Interviewer: The target is an adhesin from Bacillales, possibly a single domain of it: MIITDEAKEAFKTLFHQYESENIRVYFAGQGEGSPEIGLSFDVPEENDVIQTINGIKVAIDPQILFVAEELTLDVQDTPEGRGIVMTGGPEQIM

The starting minibinder is: MPIVVTRKEVKEIVRRKEKEGYTNLSVRLRKNKKGREYYMLAFRKKVNGENNFLFMMIQKKKGDQ

Predicted structure:
Amino acid sequence: MIITDEAKEAFKTLFHQYESENIRVYFAGQGEGSPEIGLSFDVPEENDVIQTINGIKVAIDPQILFVAEELTLDVQDTPEGRGIVMTGGPEQIM
Amino acid sequence: MPIVVTRKEVKEIVRRKEKEGYTNLSVRLRKNKKGREYYMLAFRKKVNGENNFLFMMIQKKKGDQ
């Protein structure tokens, strides 16, 4: 997993604003041809894989560990504030 | 001051993102540990055959609905 410097700064602001200490990356369901990936600021679950990436504590749902290893987390500016964009999950094997 | 939104404004945000080619995956109302409410918005957009996921956390306007 890659977290850009911009995303790191965005997460630090969000942690302060929402009083969280980690992000959680999780399996949100099976999409067409690929898994749907979720992001939350919930506390880690018992079986989550805990990693520190670019200074950010990440709790990874073990169901998507290989997918999460390929993700890049970055920032997208919007009129409503900064959003977190997540890219680079596994493509179709075929 | 952080940007705060009503439920109506959340619907407007979703419409704008859909016009940009995003599919709205969820709109969830959540609370932090101090009981402050916020909207968690999740979107997906296909770019060059790959999924891009966008997540937005926006504080709910106090007293809305």

All structures and binding effects discussed here come from computation, not measurement.

The first mutant changes binder Lys33 to His, Met40 to His and Leu54 to Tyr. What happens?

Designer: The modelled interface holds level, so the starting design stays. In the binder's third strand, Tyr54 keeps leucine's contacts with target Gln76 and Gly83 and adds Val85. In the second strand, His40 trades packing against target Phe41 for a hydrogen bond to the Leu39 backbone. Loop position 33 still only grazes target Glu19.

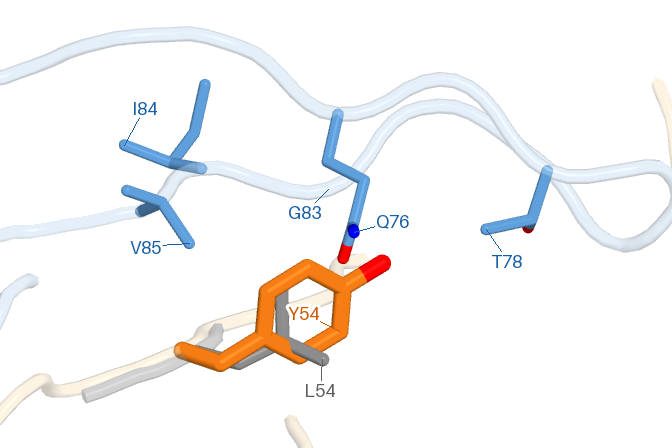
Binder Leu54 to Tyr, with the old side chain gray, the new one orange, and target Gln76, Thr78 and Gly83 to Val85 blue. These views use one predicted model apiece and draw its polar contacts as dashes; a bond that most other predictions lack is treated as absent in the text.

Interviewer: What about binder Arg28 to Tyr, Phe55 to Leu and Met56 to Asn?

Designer: The modelled interface deteriorates sharply, leaving no reliable bound arrangement. Arg28 has no lasting contact to lose, but in the third strand Phe55 normally rests on target Gly38, Leu39 and Met86, and Met56 on Thr78 and Glu80. Smaller side chains may leave those surfaces poorly covered, though no single substitution can be blamed.

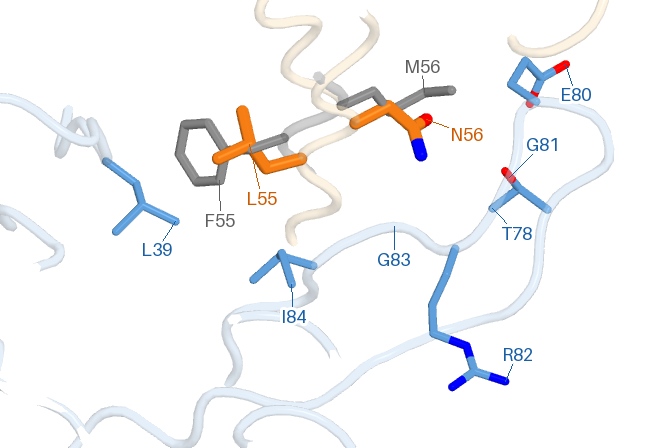
Binder Phe55 to Leu and Met56 to Asn, beside target Leu39, Thr78 and Glu80 to Ile84.

Interviewer: And binder Met40 to Arg, Asn51 to Tyr and Met56 to Lys?

Designer: A large deterioration follows, and the model cannot settle on a placement. The original methionines lie against target Phe41, Thr78 and Glu80, while Asn51 hydrogen-bonds to target Ser34. Putting charges into two packing positions could be costly, because they must shed water to fit.

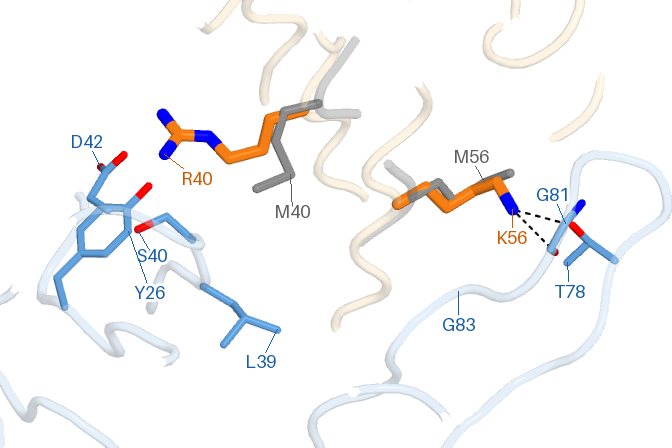
Binder Met56 to Lys and Met40 to Arg, with target residues including Leu39, Ser40, Thr78 and Gly81.

Interviewer: How does binder Leu54 to Thr fare alone?

Designer: The modelled interface deteriorates severely, with no dependable pose. Leucine packs against target Gln76 and Gly83, right between binder Phe53 and Phe55, whose backbones pair with a target strand. Threonine generally suits strands, so its shorter reach and polar hydroxyl are the likelier problems.

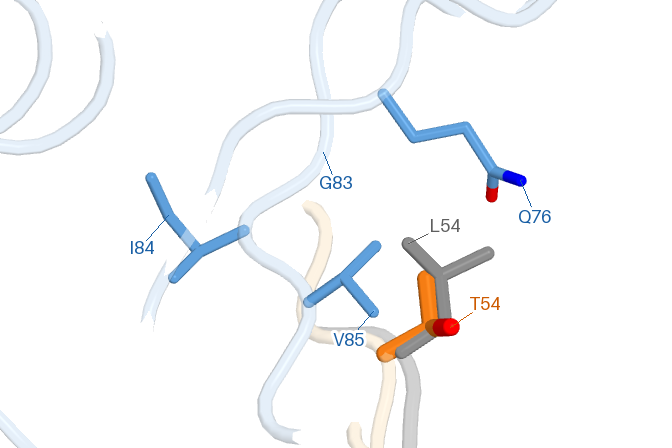
Binder Leu54 to Thr, facing target Gln76, Gly83, Ile84 and Val85.

Interviewer: And binder Leu54 to Asn?

Designer: Again the deterioration is large, and the predicted placement is uncertain. Asparagine resembles leucine in size but ends in a polar amide. That suggests the patch at target Gln76 and Gly83 needs a nonpolar surface against it.

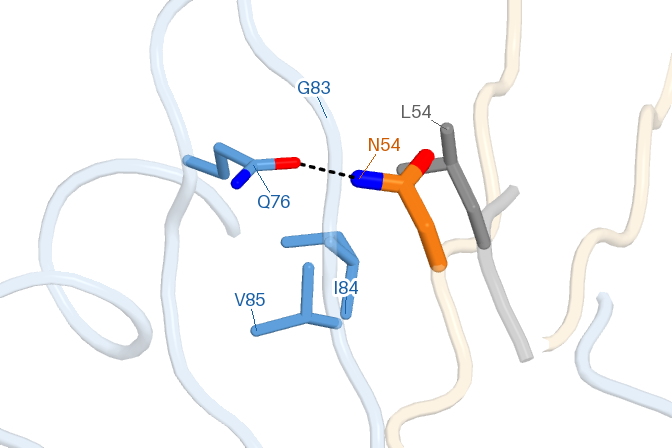
Binder Leu54 to Asn, near target Gln76, Gly83, Ile84 and Val85.

Interviewer: What does binder Met56 to Lys do by itself?

Designer: The modelled interface deteriorates, though less drastically. Lysine still lies against target Glu80, and it hydrogen-bonds to Thr78 and the Gly81 backbone. Those bonds apparently fail to repay the loss of methionine's packing on target Thr78 and the cost of confining a charge.

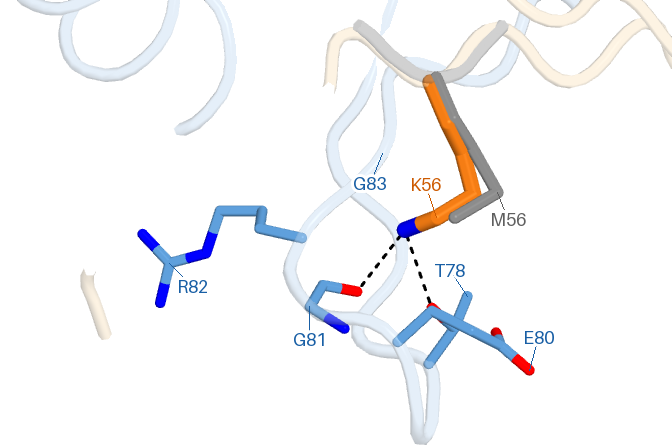
Binder Met56 to Lys, alongside target Thr78 and Glu80 to Gly83.

Interviewer: What about Asn32 to Ile, in the binder's first strand?

Designer: The modelled interface is essentially unchanged, so the substitution is not kept. Isoleucine loses asparagine's contact with target Tyr18, but binder Lys31 picks up that residue and binder Arg30 hydrogen-bonds to target Tyr26. The neighbours may be compensating.

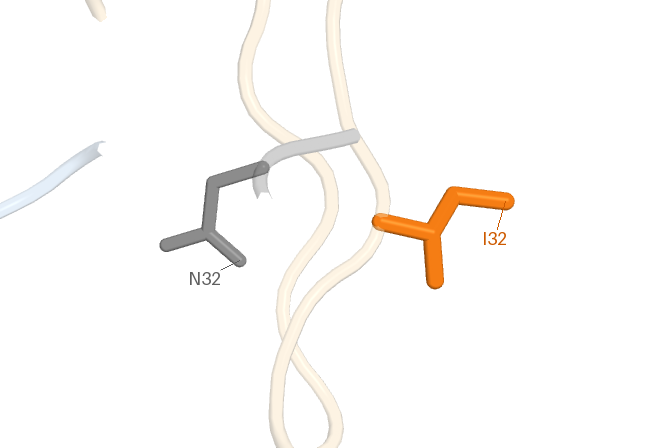
Binder Asn32 to Ile, with the old binder overlaid on the new pose and no target residue near enough to draw.

Interviewer: Next come binder Arg44 to Ala, Leu54 to Pro and Gln59 to Glu.

Designer: The modelled interface deteriorates greatly, and no trustworthy complex emerges. Alanine cannot make Arg44's salt bridge with target Glu36, while Gln59 only brushes target Gln17 and Tyr18 to begin with. Proline is a plausible culprit because it can distort the pairing strand, but its effect is not isolated.

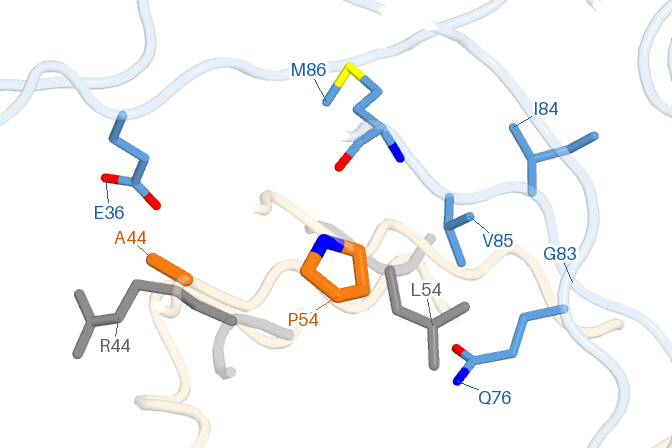
Binder Leu54 to Pro and Arg44 to Ala, with target Glu36, Gln76 and Gly83 to Met86.

Interviewer: And binder Leu54 to Phe?

Designer: There is little change in the modelled interface, and leucine stays. The ring retains target Gln76 and Gly83 and also reaches Thr78 and Val85. As with tyrosine, there seems to be room for a large side chain, but no reward for exceeding leucine.

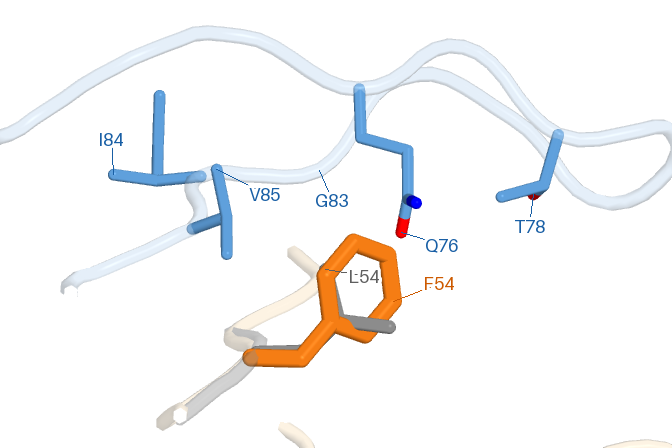
Binder Leu54 to Phe, against target Gln76, Thr78 and Gly83 to Val85.

Interviewer: What happens with binder Ile58 to Tyr, further along that strand?

Designer: The modelled interface improves greatly, making this the best design so far. Isoleucine hardly reaches target Tyr18 and Glu80, whereas tyrosine hydrogen-bonds to the Glu80 backbone. Binder Lys17 also gains a hydrogen bond to target Thr78, and binder Met56 meets target Gly81, although contacts with target Ser34 and Glu36 are lost. The longer, hydroxyl-tipped side chain plausibly helps secure the target's Glu80 loop.

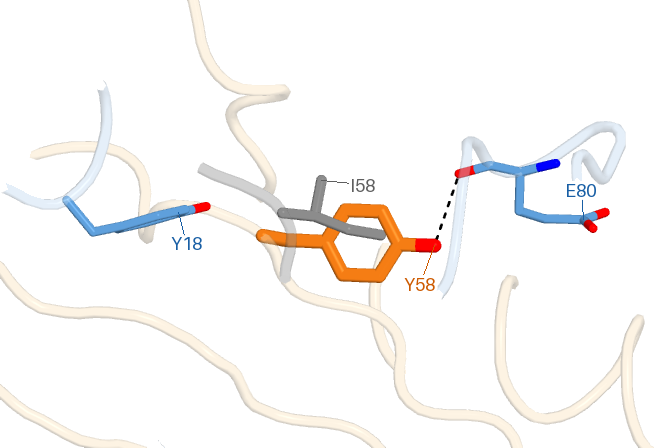
Binder Ile58 to Tyr, with target Tyr18 and Glu80.

Interviewer: With Tyr58 carried forward, what about binder Arg36 to Leu, Asn52 to Asp and Leu54 to Ser?

Designer: Together they make the modelled interface deteriorate badly. Leu36 gains packing against target Tyr18 and Asp52 keeps the contact with target Thr87, but Ser54 loses leucine's hold on target Gly83. Binder Lys17 also loses its bonds to target Thr78 and Glu80. This fits the earlier trouble with small polar residues at 54, though the other substitutions may contribute.

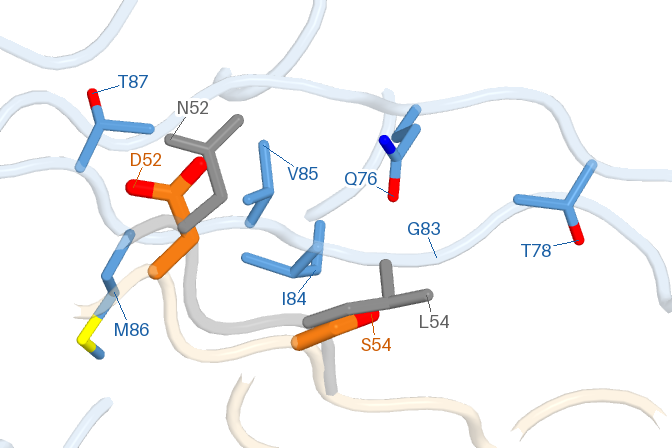
Binder Leu54 to Ser and Asn52 to Asp, along target Gln76, Thr78 and Gly83 to Thr87.

Interviewer: How about binder Met1 to Ser, Asn32 to Thr and Lys34 to Arg?

Designer: The modelled interface improves, and all three join the best design so far. Thr32 replaces a hydrogen bond to the backbone of target Tyr18 with packing against Tyr18 and Glu19 and a hydrogen bond to Glu19. In the adjoining binder loop, Arg34 keeps lysine's salt bridge to that glutamate and adds a backbone hydrogen bond. Position 1 still only skims target Gln17. A fuller grip on target Glu19 is the likely explanation, but the credit belongs to the set.

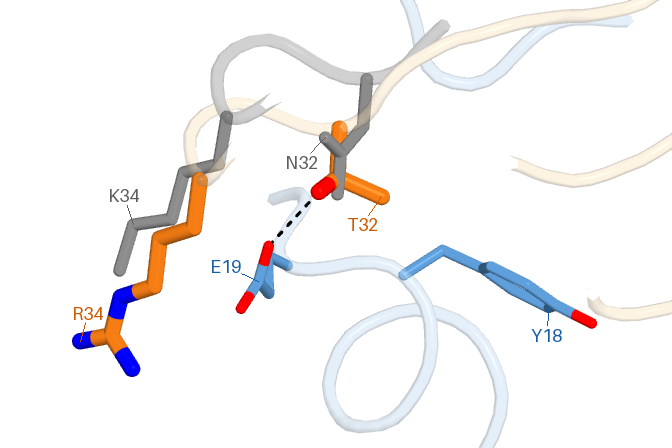
Binder Asn32 to Thr and Lys34 to Arg, beside target Tyr18 and Glu19.

Interviewer: What follows from binder Ile13 to His, Leu54 to Val and Phe55 to Gln?

Designer: A steep deterioration, with no convincing docking predicted. Before the change, Ile13 in the binder's helix leans on target Glu80, Leu54 on target Gly83, and Phe55 on target Gly38, Leu39 and Met86. Shortening one of these side chains and making two polar probably removes too much nonpolar packing.

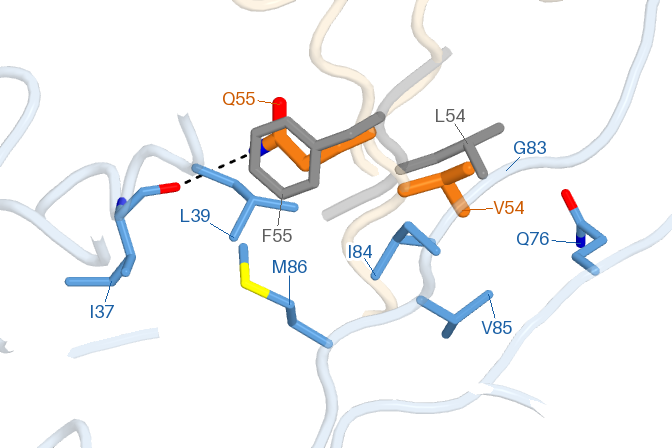
Binder Phe55 to Gln and Leu54 to Val, with target Ile37, Leu39, Gln76 and Gly83 to Met86.

Interviewer: And Asn52 to Val, in the binder's third strand?

Designer: The modelled interface stays about the same, so asparagine remains. Both side chains rest against target Thr87, which suggests that this contact does not depend on the amide.

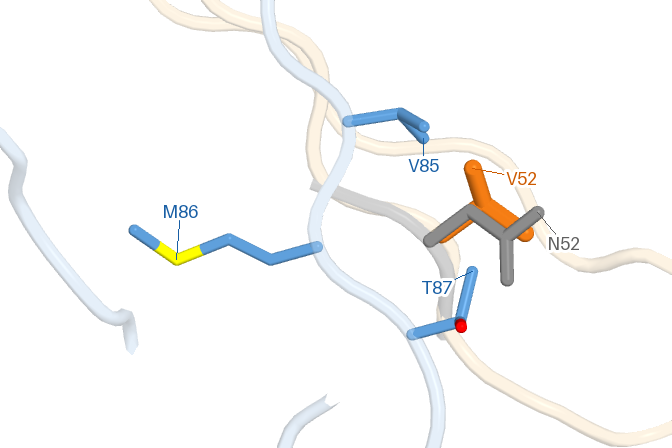
Binder Asn52 to Val, next to target Val85, Met86 and Thr87.

Interviewer: What about binder Tyr38 to His, Phe53 to Glu and Tyr58 to Arg?

Designer: This mutant's modelled interface deteriorates heavily. Glu53 keeps the backbone pairing with target Met86 but loses the ring's packing against Glu36 and Ile37. His38, in the second strand, retains target Tyr18 but loses Phe41. Arg58 still hydrogen-bonds to the backbone of target Glu80, so lost aromatic packing seems the likelier cause, perhaps worsened by a negative charge near target Glu36.

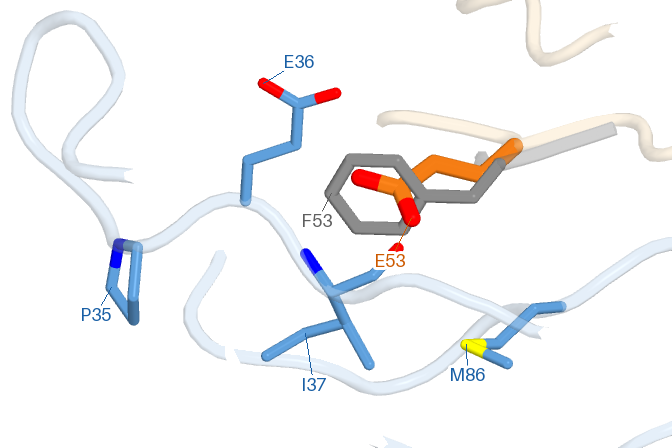
Binder Phe53 to Glu, among target Pro35, Glu36, Ile37 and Met86.

Interviewer: And Pro2 to Ile, in the binder's opening loop?

Designer: It makes no appreciable difference to the modelled interface, and proline stays. Either residue touches target Gln17, so proline's rigid ring appears unnecessary here.

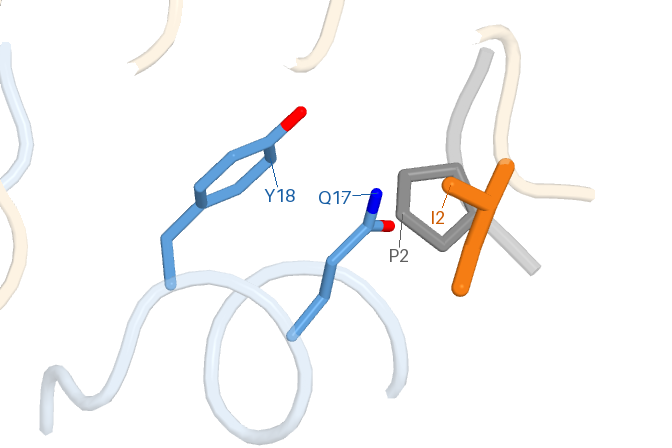
Binder Pro2 to Ile, near target Gln17 and Tyr18.

Interviewer: How do binder Arg30 to Met, Lys33 to Asp and Met57 to His fare?

Designer: The modelled interface comes out roughly even, and none is kept. Met30 gives up the salt bridge with target Asp42, while Asp33 settles against target Val43. His57 keeps methionine's packing with target Leu14 and Tyr18, loses Phe41, and adds a hydrogen bond to Tyr18. Elsewhere, hydrogen bonds to target Glu19 disappear as others form to the target backbone, so gains and losses may cancel.

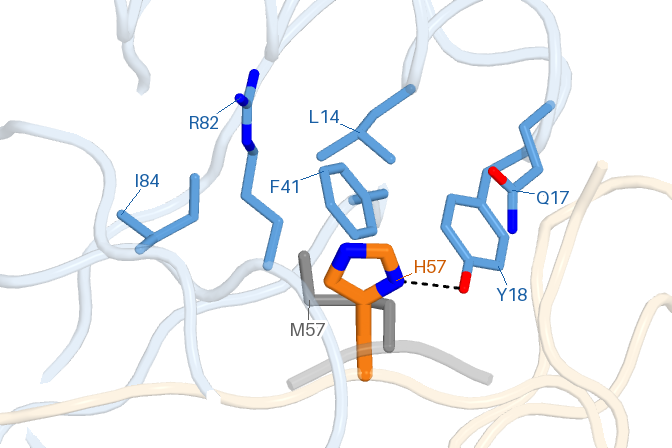
Binder Met57 to His, with target residues including Leu14, Tyr18, Phe41 and Ile84.

Interviewer: What about binder Arg28 to Gln, Arg30 to Lys and Arg44 to Tyr?

Designer: With these the modelled interface improves, giving a new best design so far. In the first strand, Gln28 remains at the fringe of target Tyr26, and Lys30 preserves the salt bridge with target Asp42. In the second, Arg44 by now scarcely meets target Glu36, whereas Tyr44 packs against target Met94. That added packing may help, but contacts also shift between the binder's helix and target Thr78 and Glu80, so the cause is not isolated.

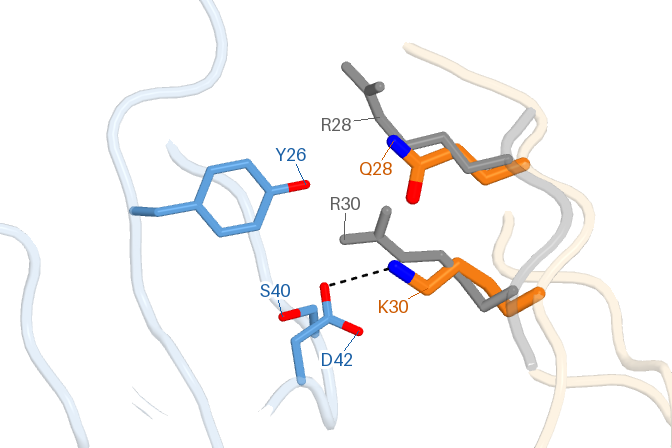
Binder Arg30 to Lys and Arg28 to Gln, facing target Tyr26, Ser40 and Asp42.

Interviewer: And binder Tyr44 to Thr, Phe55 to Ala and Met56 to Asn?

Designer: The modelled interface deteriorates by a wide margin. Thr44 loses target Met94. Ala55 keeps its backbone bond to target Ile84 but no longer covers Gly38, Leu39 and Met86. Asn56 only brushes target Gly81, Arg82 and Gly83, where methionine packs. Strand pairing seems insufficient without the side chains that fill the space around it.

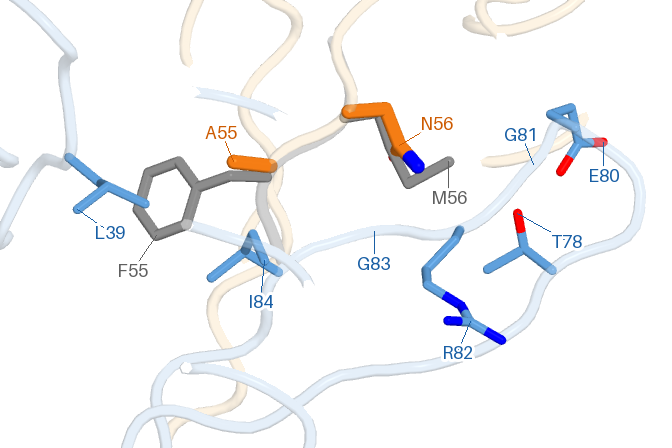
Binder Phe55 to Ala and Met56 to Asn, beside target Leu39, Thr78 and Glu80 to Ile84.

Interviewer: Which design is best overall?

Designer: The one combining binder Met1 to Ser, Arg28 to Gln, Arg30 to Lys, Asn32 to Thr, Lys34 to Arg, Arg44 to Tyr and Ile58 to Tyr. Its modelled interface is confidently placed and greatly improved over the start.

Its sequence is: SPIVVTRKEVKEIVRRKEKEGYTNLSVQLKKTKRGREYYMLAFYKKVNGENNFLFMMYQKKKGDQ

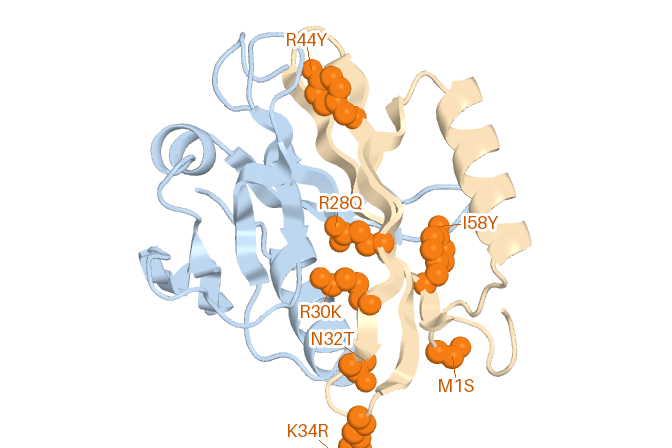
The whole final complex, with the target pale blue, the binder pale orange and side chains that differ from the start as orange spheres.

Interviewer: What does this target want from a binder?

Designer: The predictions favor a binder strand that pairs with target Ile84 and Met86 and carries substantial nonpolar side chains. That means phenylalanine at 53 against target Ile37, leucine or an aromatic at 54 over target Gly83, phenylalanine at 55 against target Leu39 and Met86, and methionine at 56 along target Gly81 to Gly83. Tyrosine at 58, reaching the backbone of target Glu80, gives the clearest single predicted gain.

Around that core, they favor aromatics at binder 38 and 44 for target Tyr18, Phe41 and Met94, threonine at 32 and arginine at 34 for target Glu19, and positive partners for target Asp42 and Glu80. These preferences, like those at 53 and 55, rest on contacts and combined substitutions, so they are less certain. Binder positions 2 and 52 appear more tolerant. What the predictions disfavor is a small polar residue at 54, lysine at 56, and combinations that strip the rings from 53 or 55 or put proline in the pairing strand.